# Reading a helical binder site on the flagellar protein FliJ

The target is the flagellar FliJ protein from an unclassified member of the Paracoccaceae, a coiled-coil protein of the flagellar export machinery. The binder is a minibinder of 86 residues. No measured affinities stand behind any verdict below: structures and outcomes alike are computed predictions.

Target sequence: MHKLKELKKYNLLQVKEKLKRQKSINELSQIQADEAKCQTINRELDRLLSENHALIEEIGVQSFVSNRRLMQKMFDQKEVISNRLEFLDNEKLAVLAEVKKSNARDEIVERKKNKVKKQVRETLFKKQDENLGVTKRGQ

Starting binder: DDDDDDDDDRRRRRRRRRRRRRRWSDATGPVDDILLNALRALREALKAARKAGSGDARRRLIAIITPQMRRLRRFLQRNISADERV

The predicted pose of the binder on its target:
């Protein structure tokens, strides 16, 4: 039956799509882990800057020079982590878009598969009716 | 299909290698340096504070920088598997 082979082809397409989607989900998991690590580092840099800024109000000019150099180096690192977080967010959005496209393709194949399943069922009922009619006549 | 011997395995390894290089250049390389650079900066500030003689400002600088260094060292130990190269 050509319709049964068509149904098997749709099933294979969905298996291939599920495998591709699983790889994207694994990639998303890794991006989210990296993002969480970067967010933790970013919060720690914010805490360090806040703690040292509060101390500036209590320290004389001589102590301020060394603390100012420290804060500048931390601000430089803060900029680096901010750029990294922007990159990870963009990568996350790209992977999510791939998953969304994969889901949309899967929905289309599922609708086509259901149409073929209905056609196969109708053909089997028609073949059964023909066999029963031949059996009644030949009896 | 079962024709996925060395050729299919090479394709998967090439894709993983490209993704790792992209992440290392954009995500992981500077991230590792961030923690190390911050720790180095704290060490330099601590050395400067200890050389500043005596006084309340010296004690306050040491008291705030010491726990900051401890927290960063813990992050390095938990979140970076590579050896510390400060």
């Amino acid at each position: 039956m050509h319709k049964l082979k068509e149904l098997k082809k749709y099933n294979l397409l969905q298996v291939k799509e599920k495998l591709k989607r699983q790889k994207s989900i694994n990639e998303l998991s890794q991006i989210q882990a990296d993002e969480a690590k970067c967010q933790t580092i970013n919060r720690e840099l914010d805490r360090l800057l806040s703690e040292n800024h509060a101390l500036i109000e209590e320290i004389g000019v001589q102590s301020f020079v060394s603390n100012r150099r420290l804060m500048q180096k931390m601000f430089d690192q803060k900029e680096v982590i901010s750029n990294r977080l922007e990159f990870l967010d963009n990568e996350k959005l790209a992977v999510l878009a791939e998953v969304k496209k994969s889901n949309a393709r899967d929905e289309i194949v599922e609708r086509k598969k259901n149409k073929v399943k209905k056609q196969v069922r109708e053909t089997l009922f028609k073949k059964q009716d023909e066999n029963l009619g031949v059996t009644k006549r030949g009896q | 299909d079962d024709d996925d011997d060395d050729d299919d395995d090479r394709r998967r390894r090439r894709r993983r290698r490209r993704r790792r290089r992209r992440r290392w250049s954009d995500a992981t390389g500077p991230v590792d340096d961030i923690l190390l650079n911050a720790l180095r900066a704290l060490r330099e500030a601590l050395k400067a504070a200890r050389k500043a003689g005596s006084g309340d400002a010296r004690r306050r600088l040491i008291a705030i920088i010491t726990p900051q260094m401890r927290r960063l060292r813990r992050f390095l130990q938990r979140n970076i598997s590579a050896d510390e190269r400060v």

The target offers two helical stretches, roughly D34 to I59 and S66 to F87, with F64 in the loop between them. Greasy residues such as L48, L55, L70 and M74 sit among charged ones: E44, E51 and E58 are acidic, while K37, R47, K73 and R84 are basic. In the starting model, binder helices 2 and 3 make the main contacts. Helix 2 places L42 against L70 and M74, and its E44 forms a salt bridge with target K73. Helix 3 places I64 against E51 and L55, and its R71 forms salt bridges with target E44 and E51.

Each variant below is compared with the baseline, the best design so far.

## T28D/I34Q

Binder T28, in the loop before helix 2, only grazes target R84. I34, on helix 2, rests against Q77, V80 and I81. What happens when the first becomes acidic and the second polar?

Result: the pair is predicted to be tolerated, with binding about level, so the baseline stays. The pose differs. D28 gains a salt bridge with R84, while Q34 has no steady contact. The new charge pairing may offset the lost greasy contact.

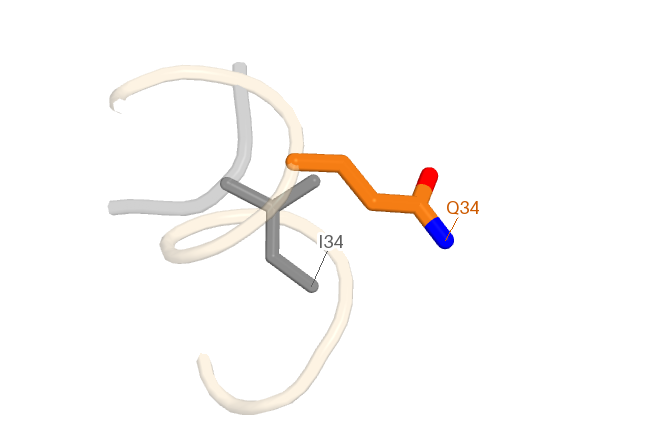
I34Q in close-up, with the old side chain gray and the new one orange, the old binder laid onto the new pose; no target residue (blue) is close enough to be drawn. Throughout, dashed lines are the polar contacts of just the one model drawn; the text counts only contacts that most of the models share.

## E44W/R71M

Binder E44 pairs with target K73. R71, on helix 3, pairs with target E44 and E51 and lies along R47, a like charge. Can a large aromatic and a flexible greasy chain replace them?

Result: this variant is predicted to bind far worse, and the baseline stays. The model settles on no reliable pose, so new contacts cannot be read. Both substitutions remove a charge that had opposite partners, a likely cause, though their shares cannot be separated.

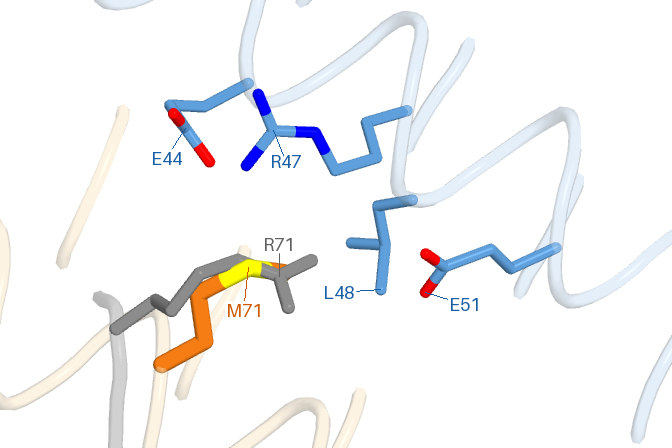
R71M in close-up, with target residues E44, R47, L48 and E51.

## V31P/I34V

V31, at the start of helix 2, touches target C38 and R84; I34 touches Q77, V80 and I81. One substitution brings in proline, the other trims a greasy chain slightly. Does the helix still sit well?

Result: the variant is predicted to bind better and becomes the new baseline. The pose shifts: P31 has no steady contact, but V34 keeps Q77, V80 and I81 and adds I41. Elsewhere R20 reaches E91 and R23 reaches F87, while L61 loses L55. Valine's smaller size may suit this greasy patch, but the gain belongs to the pair.

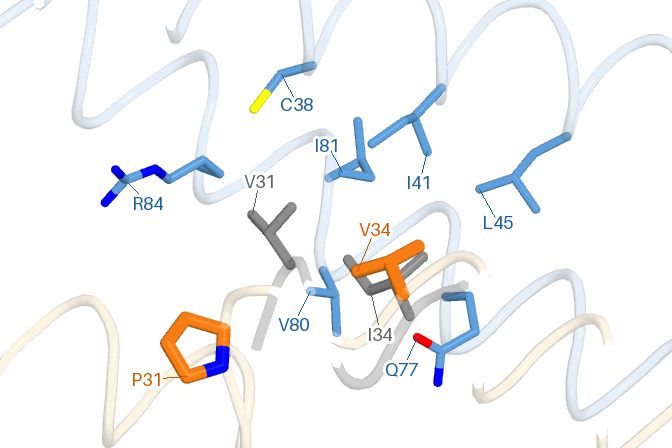
I34V and V31P in close-up, with target residues including C38, I41, Q77, V80, I81 and R84.

## D9Y/N79Q

D9, on helix 1, has no steady target contact. N79, on helix 3, just brushes target K37. Does a tyrosine at one site and a longer amide at the other change much?

Result: both are predicted to be tolerated together; binding is about the same and the baseline stays. Y9 still finds no steady partner. Q79 now lies against K37, perhaps because its chain is longer, but R20 loses its contact with E91.

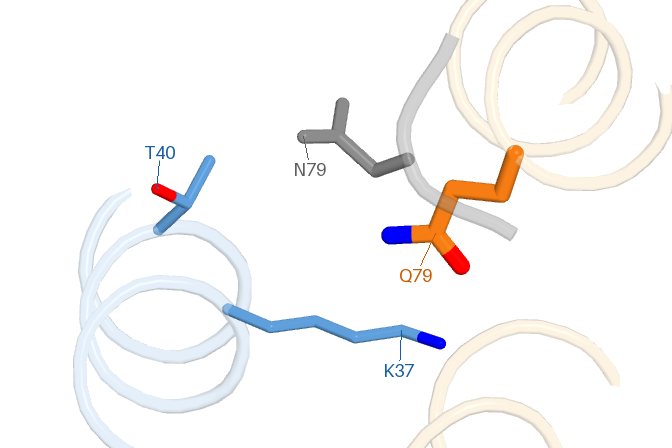
N79Q in close-up, with target residues K37 and T40.

## R13I/A45L

R13, on helix 1, lightly touches target K20 and E98. A45, on helix 2, sits against L70. Would more greasy bulk at both positions help or hinder?

Result: the variant is predicted to bind worse, and the baseline stays. I13 has no steady contact. L45 keeps L70 and adds S66, yet the pose shifts, and contacts are lost from R20 to E91, A57 to F64 and R60 to I59. The larger leucine may crowd a place that suits alanine, though R13I could contribute.

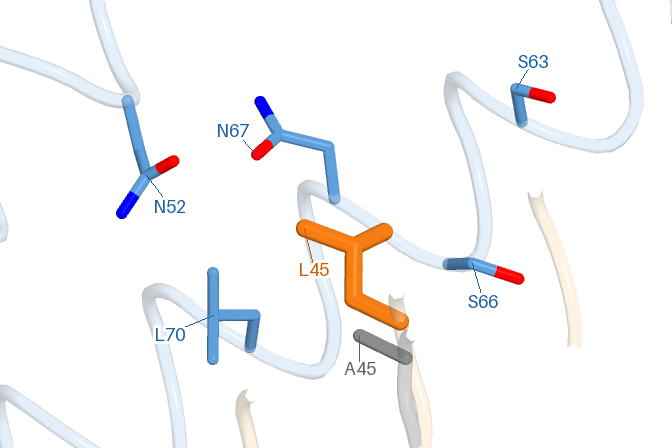
A45L in close-up, with target residues N52, S63, S66, N67 and L70.

## V34M/I80L

V34 now touches I41, Q77, V80 and I81. I80, on helix 3, has no steady target contact. Both replacements stay greasy; is that enough?

Result: the pair is predicted to be severely damaging, and the baseline stays. No dependable pose emerges. Methionine's longer chain may fit poorly where valine sat, but I80L arrives with it and cannot be excluded.

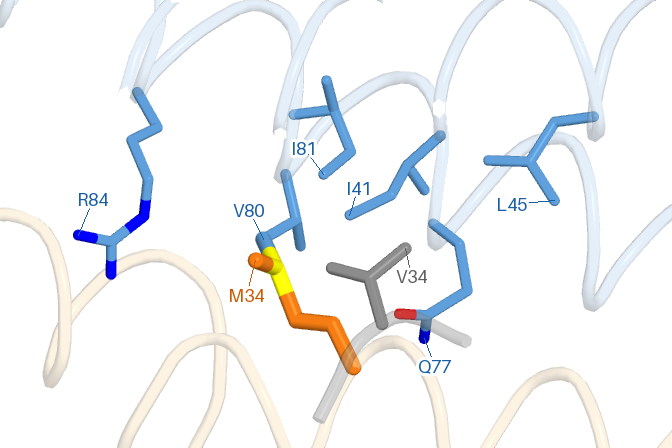
V34M in close-up, with target residues including I41, Q77, V80, I81 and R84.

## A52M/R71E

A52, in the loop between helices 2 and 3, has no steady contact. R71 holds its salt bridges with target E44 and E51. What follows from a longer greasy chain in the loop and a reversed charge on helix 3?

Result: the variant is predicted to bind worse, and the baseline stays. M52 gains F64, but E71 has no steady contact, the pose shifts, and R20 and A57 lose E91 and F64 respectively. An acidic side chain facing acidic target residues should repel them, which probably weighs against this variant.

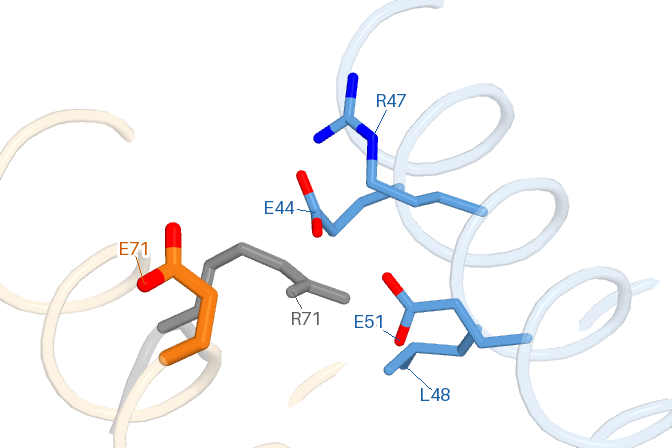
R71E in close-up, with target residues E44, R47, L48 and E51.

## R20F/L72D

R20, on helix 1, touches target F87 and E91. L72, on helix 3, rests on L48. Consider an aromatic in place of the first and an acid in place of the second.

Result: this variant is predicted to bind far worse, and the baseline stays. Its pose is too uncertain to interpret. Putting a charge where leucine met leucine is a plausible cause, although R20F may share the blame.

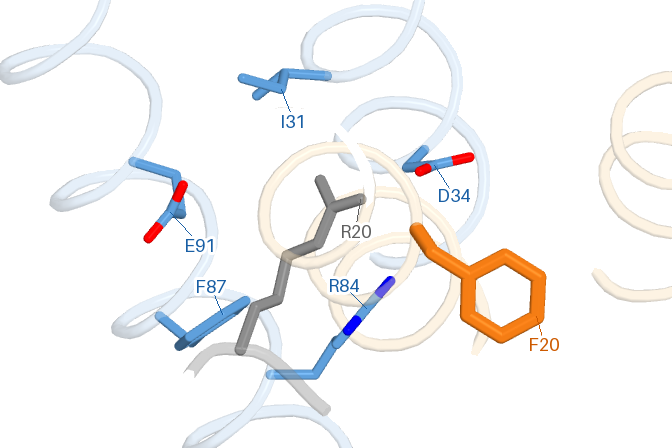
R20F in close-up, laid onto the earlier design's pose, with target residues I31, D34, R84, F87 and E91.

## R16A/T28P

R16, on helix 1, barely meets target E91 and A94. T28, in the loop, currently has no steady contact. Does losing a charge matter, and can proline serve in the loop?

Result: together they are predicted to be tolerated, with no clear change, and the baseline stays. A16 touches nothing steadily. P28 lies against N83, R84 and F87, and its backbone hydrogen-bonds to R84; P31 also gains R84. R20's lost contact with E91 may balance these gains.

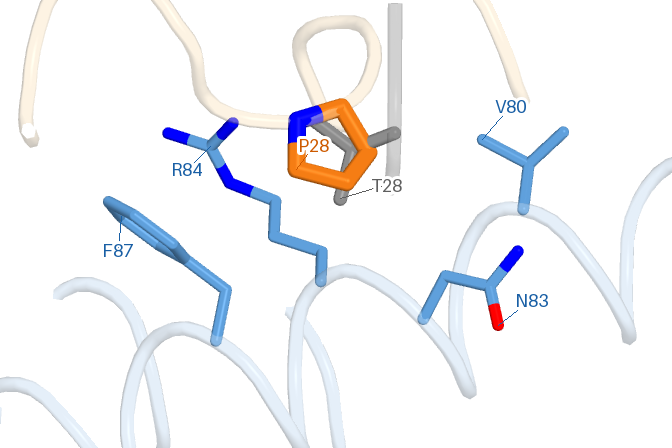
T28P in close-up, the old binder laid onto the new pose, with target residues V80, N83, R84 and F87.

## L42F/E44Y

L42, on helix 2, touches L70 and M74, and binder E44 pairs with target K73. Are two aromatic rings a fair exchange?

Result: the variant is predicted to bind worse, and the baseline stays. F42 keeps both contacts and adds L48, but Y44 has no steady partner. The pose shifts, and R60, Q68 and R71 each lose a polar link, to E58, E51 and target E44. Losing the acid that faced K73 is a likely factor, with L42F not ruled out.

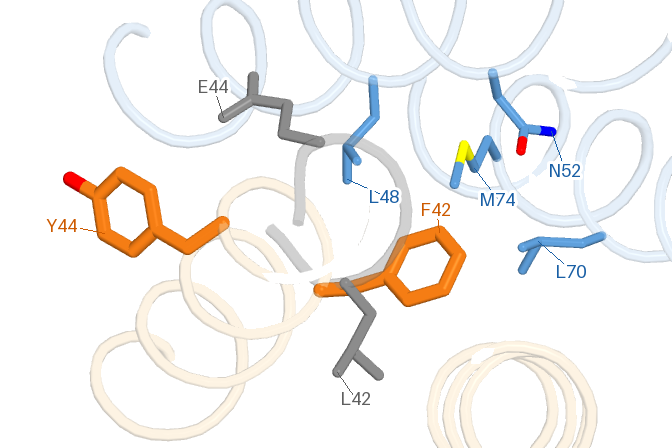
L42F and E44Y in close-up, the old binder laid onto the new pose, with target residues L48, N52, L70 and M74.

## A52M/I64L

A52 has no steady contact; I64, on helix 3, touches L55. Here the loop receives methionine again, while isoleucine gives way to its isomer leucine. Can so small a change of shape register?

Result: the pair is predicted to be advantageous and becomes the new baseline. M52 merely grazes S63, while L64 spans E51, N52 and L55. L61 gains L55 and I59, though A57 loses F64. Leucine's shape may suit this surface better, but the credit is shared.

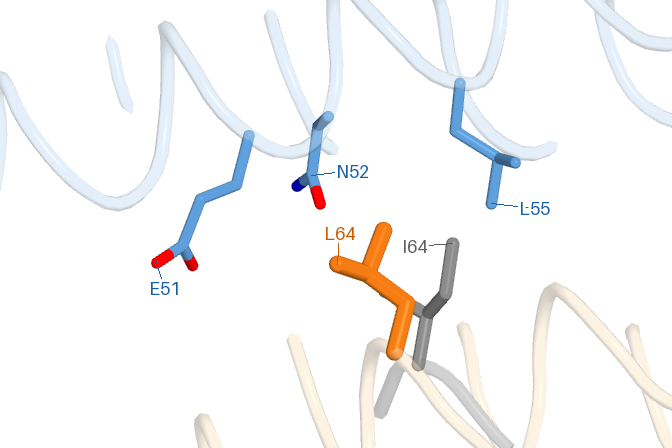
I64L in close-up, with target residues E51, N52 and L55.

## L42F/L64Q

L42 still touches L70 and M74, and L64 covers E51, N52 and L55. How does a larger ring fare alongside a polar chain?

Result: the variant is predicted to bind worse, and the baseline stays. F42 again adds L48. Q64's side chain hydrogen-bonds to the backbone of E51 and stays near L55, and D32 gains a salt bridge with K37. Yet R60 and L61 lose L55, and L61 also loses I59. Replacing a greasy side chain with a polar one beside L55 may cost more than the hydrogen bond returns.

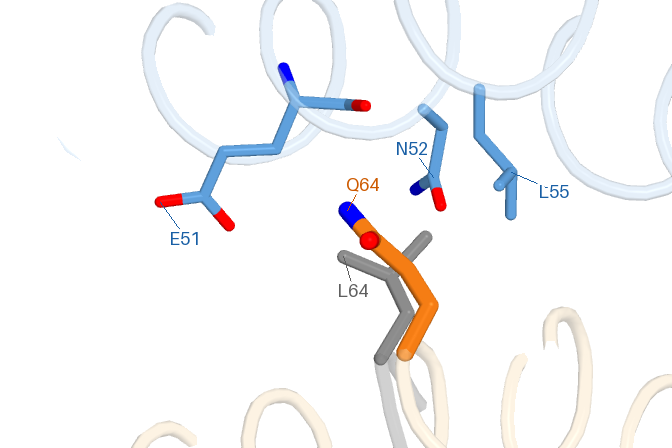
L64Q in close-up, with target residues E51, N52 and L55.

## A27V/L64M

A27, at the end of helix 1, touches F87, and L64 keeps its three partners. Both substitutions remain greasy. Is either position more forgiving than it looks?

Result: the pair is predicted to be tolerated, and the baseline stays. V27 has no steady contact; M64 keeps N52 and L55. D32 gains its salt bridge with K37, while W24 loses L88, P30 its backbone hydrogen bond to R84, and L61 its contact with I59. Keeping position 64 greasy may explain why binding holds.

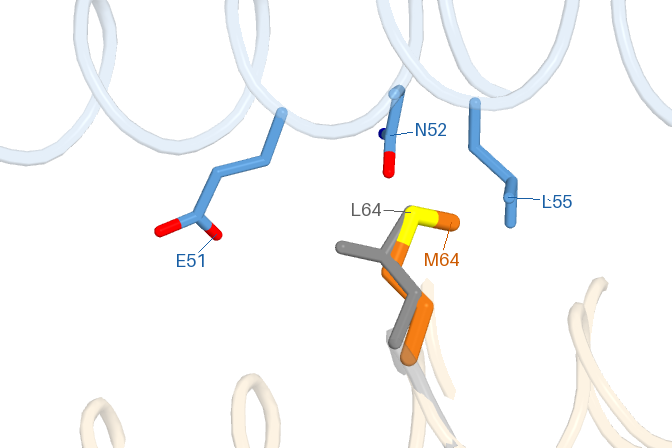
L64M in close-up, with target residues E51, N52 and L55.

## N37W/A38M

On helix 2, N37 hydrogen-bonds to Q77 and A38 sits against M74. Can two neighboring positions both take much larger chains?

Result: the variant is predicted to bind far worse, and the baseline stays. No trustworthy pose is found. So much added bulk may not fit against the target, but the pair does not show which substitution matters more.

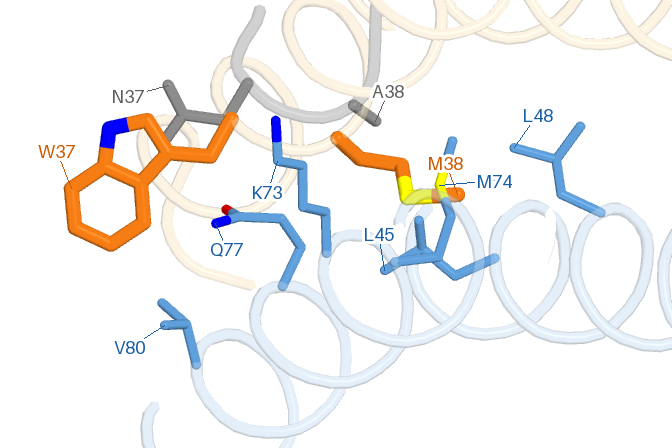
A38M and N37W in close-up, laid onto the earlier design's pose, with target residues including L45, L48, K73, M74 and Q77.

## G29D/F75L

G29, in the loop before helix 2, grazes R84, and F75, on helix 3, rests on T40. What do an added acid and a smaller greasy chain do?

Result: the variant is predicted to bind better and becomes the new baseline. D29 still only grazes R84, while L75 touches T40 and target E44. The pose shifts: M52 and L61 gain F64, but contacts to L88, R84 and I59 are lost from W24, P30 and L61. Leucine's smaller size may ease the fit, though the mixed contacts do not settle the matter.

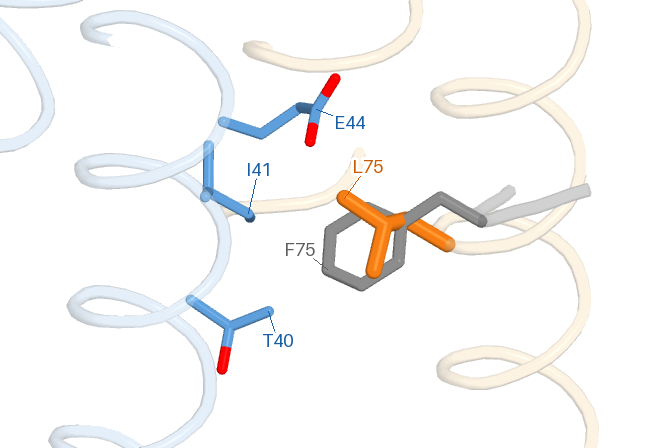
F75L in close-up, with target residues T40, I41 and E44.

## R10Q/A38L

R10, on helix 1, has no steady contact, and A38 touches M74. Would a polar chain at one and leucine at the other be noticed?

Result: both are predicted to be tolerated together, with binding about the same, and the baseline stays. Q10 meets K20, L38 adds L45 and Q77 to M74, and R17 gains a salt bridge with E27. R13 now lies near K101, a like charge, which may offset part of the gain.

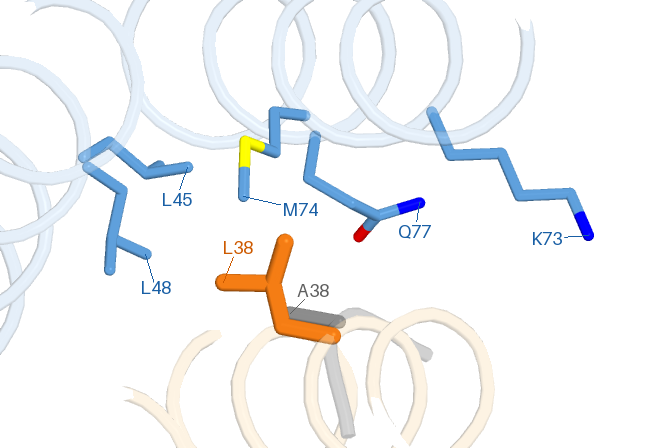
A38L in close-up, with target residues L45, L48, K73, M74 and Q77.

## The final design

The overall best is the G29D/F75L variant, which also carries V31P, I34V, A52M and I64L. It is predicted to bind far better than the starting design, with a confident modelled interface.

Final binder: DDDDDDDDDRRRRRRRRRRRRRRWSDATDPPDDVLLNALRALREALKAARKMGSGDARRRLIALITPQMRRLRRLLQRNISADERV

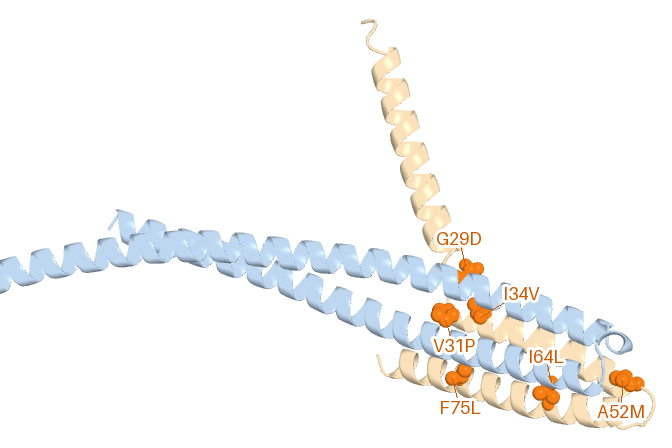
The whole final complex, with the target pale blue, the binder pale orange and the side chains that differ from the start as orange spheres.

## What this target wants from a binder

The predictions favor a greasy core flanked by matched charges. On helix 2, L42 meets L70 and M74, and V34 meets V80 and I81. Valine is in the best design; methionine at 34 appears only in a failed pair, while glutamine is tolerated alongside T28D, so a greasy chain there is favored, not proven essential. Small residues suit A45 and perhaps A38: leucine at 45 comes with a loss, while at 38 leucine is tolerated and methionine fails beside N37W.

On helix 3, position 64 favors leucine, accepts methionine, and does worse with glutamine in a variant that also carries L42F. L72 and L75 extend the greasy surface towards L48 and T40, and M52 and A57 meet F64.

For charge, the predictions favor an acid at binder position 44, facing K73, and arginine at 71, facing target E44 and E51. Every variant that replaces either is predicted to bind worse, though always with a second substitution. The safest reading is to keep those charges, avoid acids facing the target's acidic residues, and be wary of aromatic bulk on helix 2. Extra contacts alone are a poor guide: several variants gain them without binding better.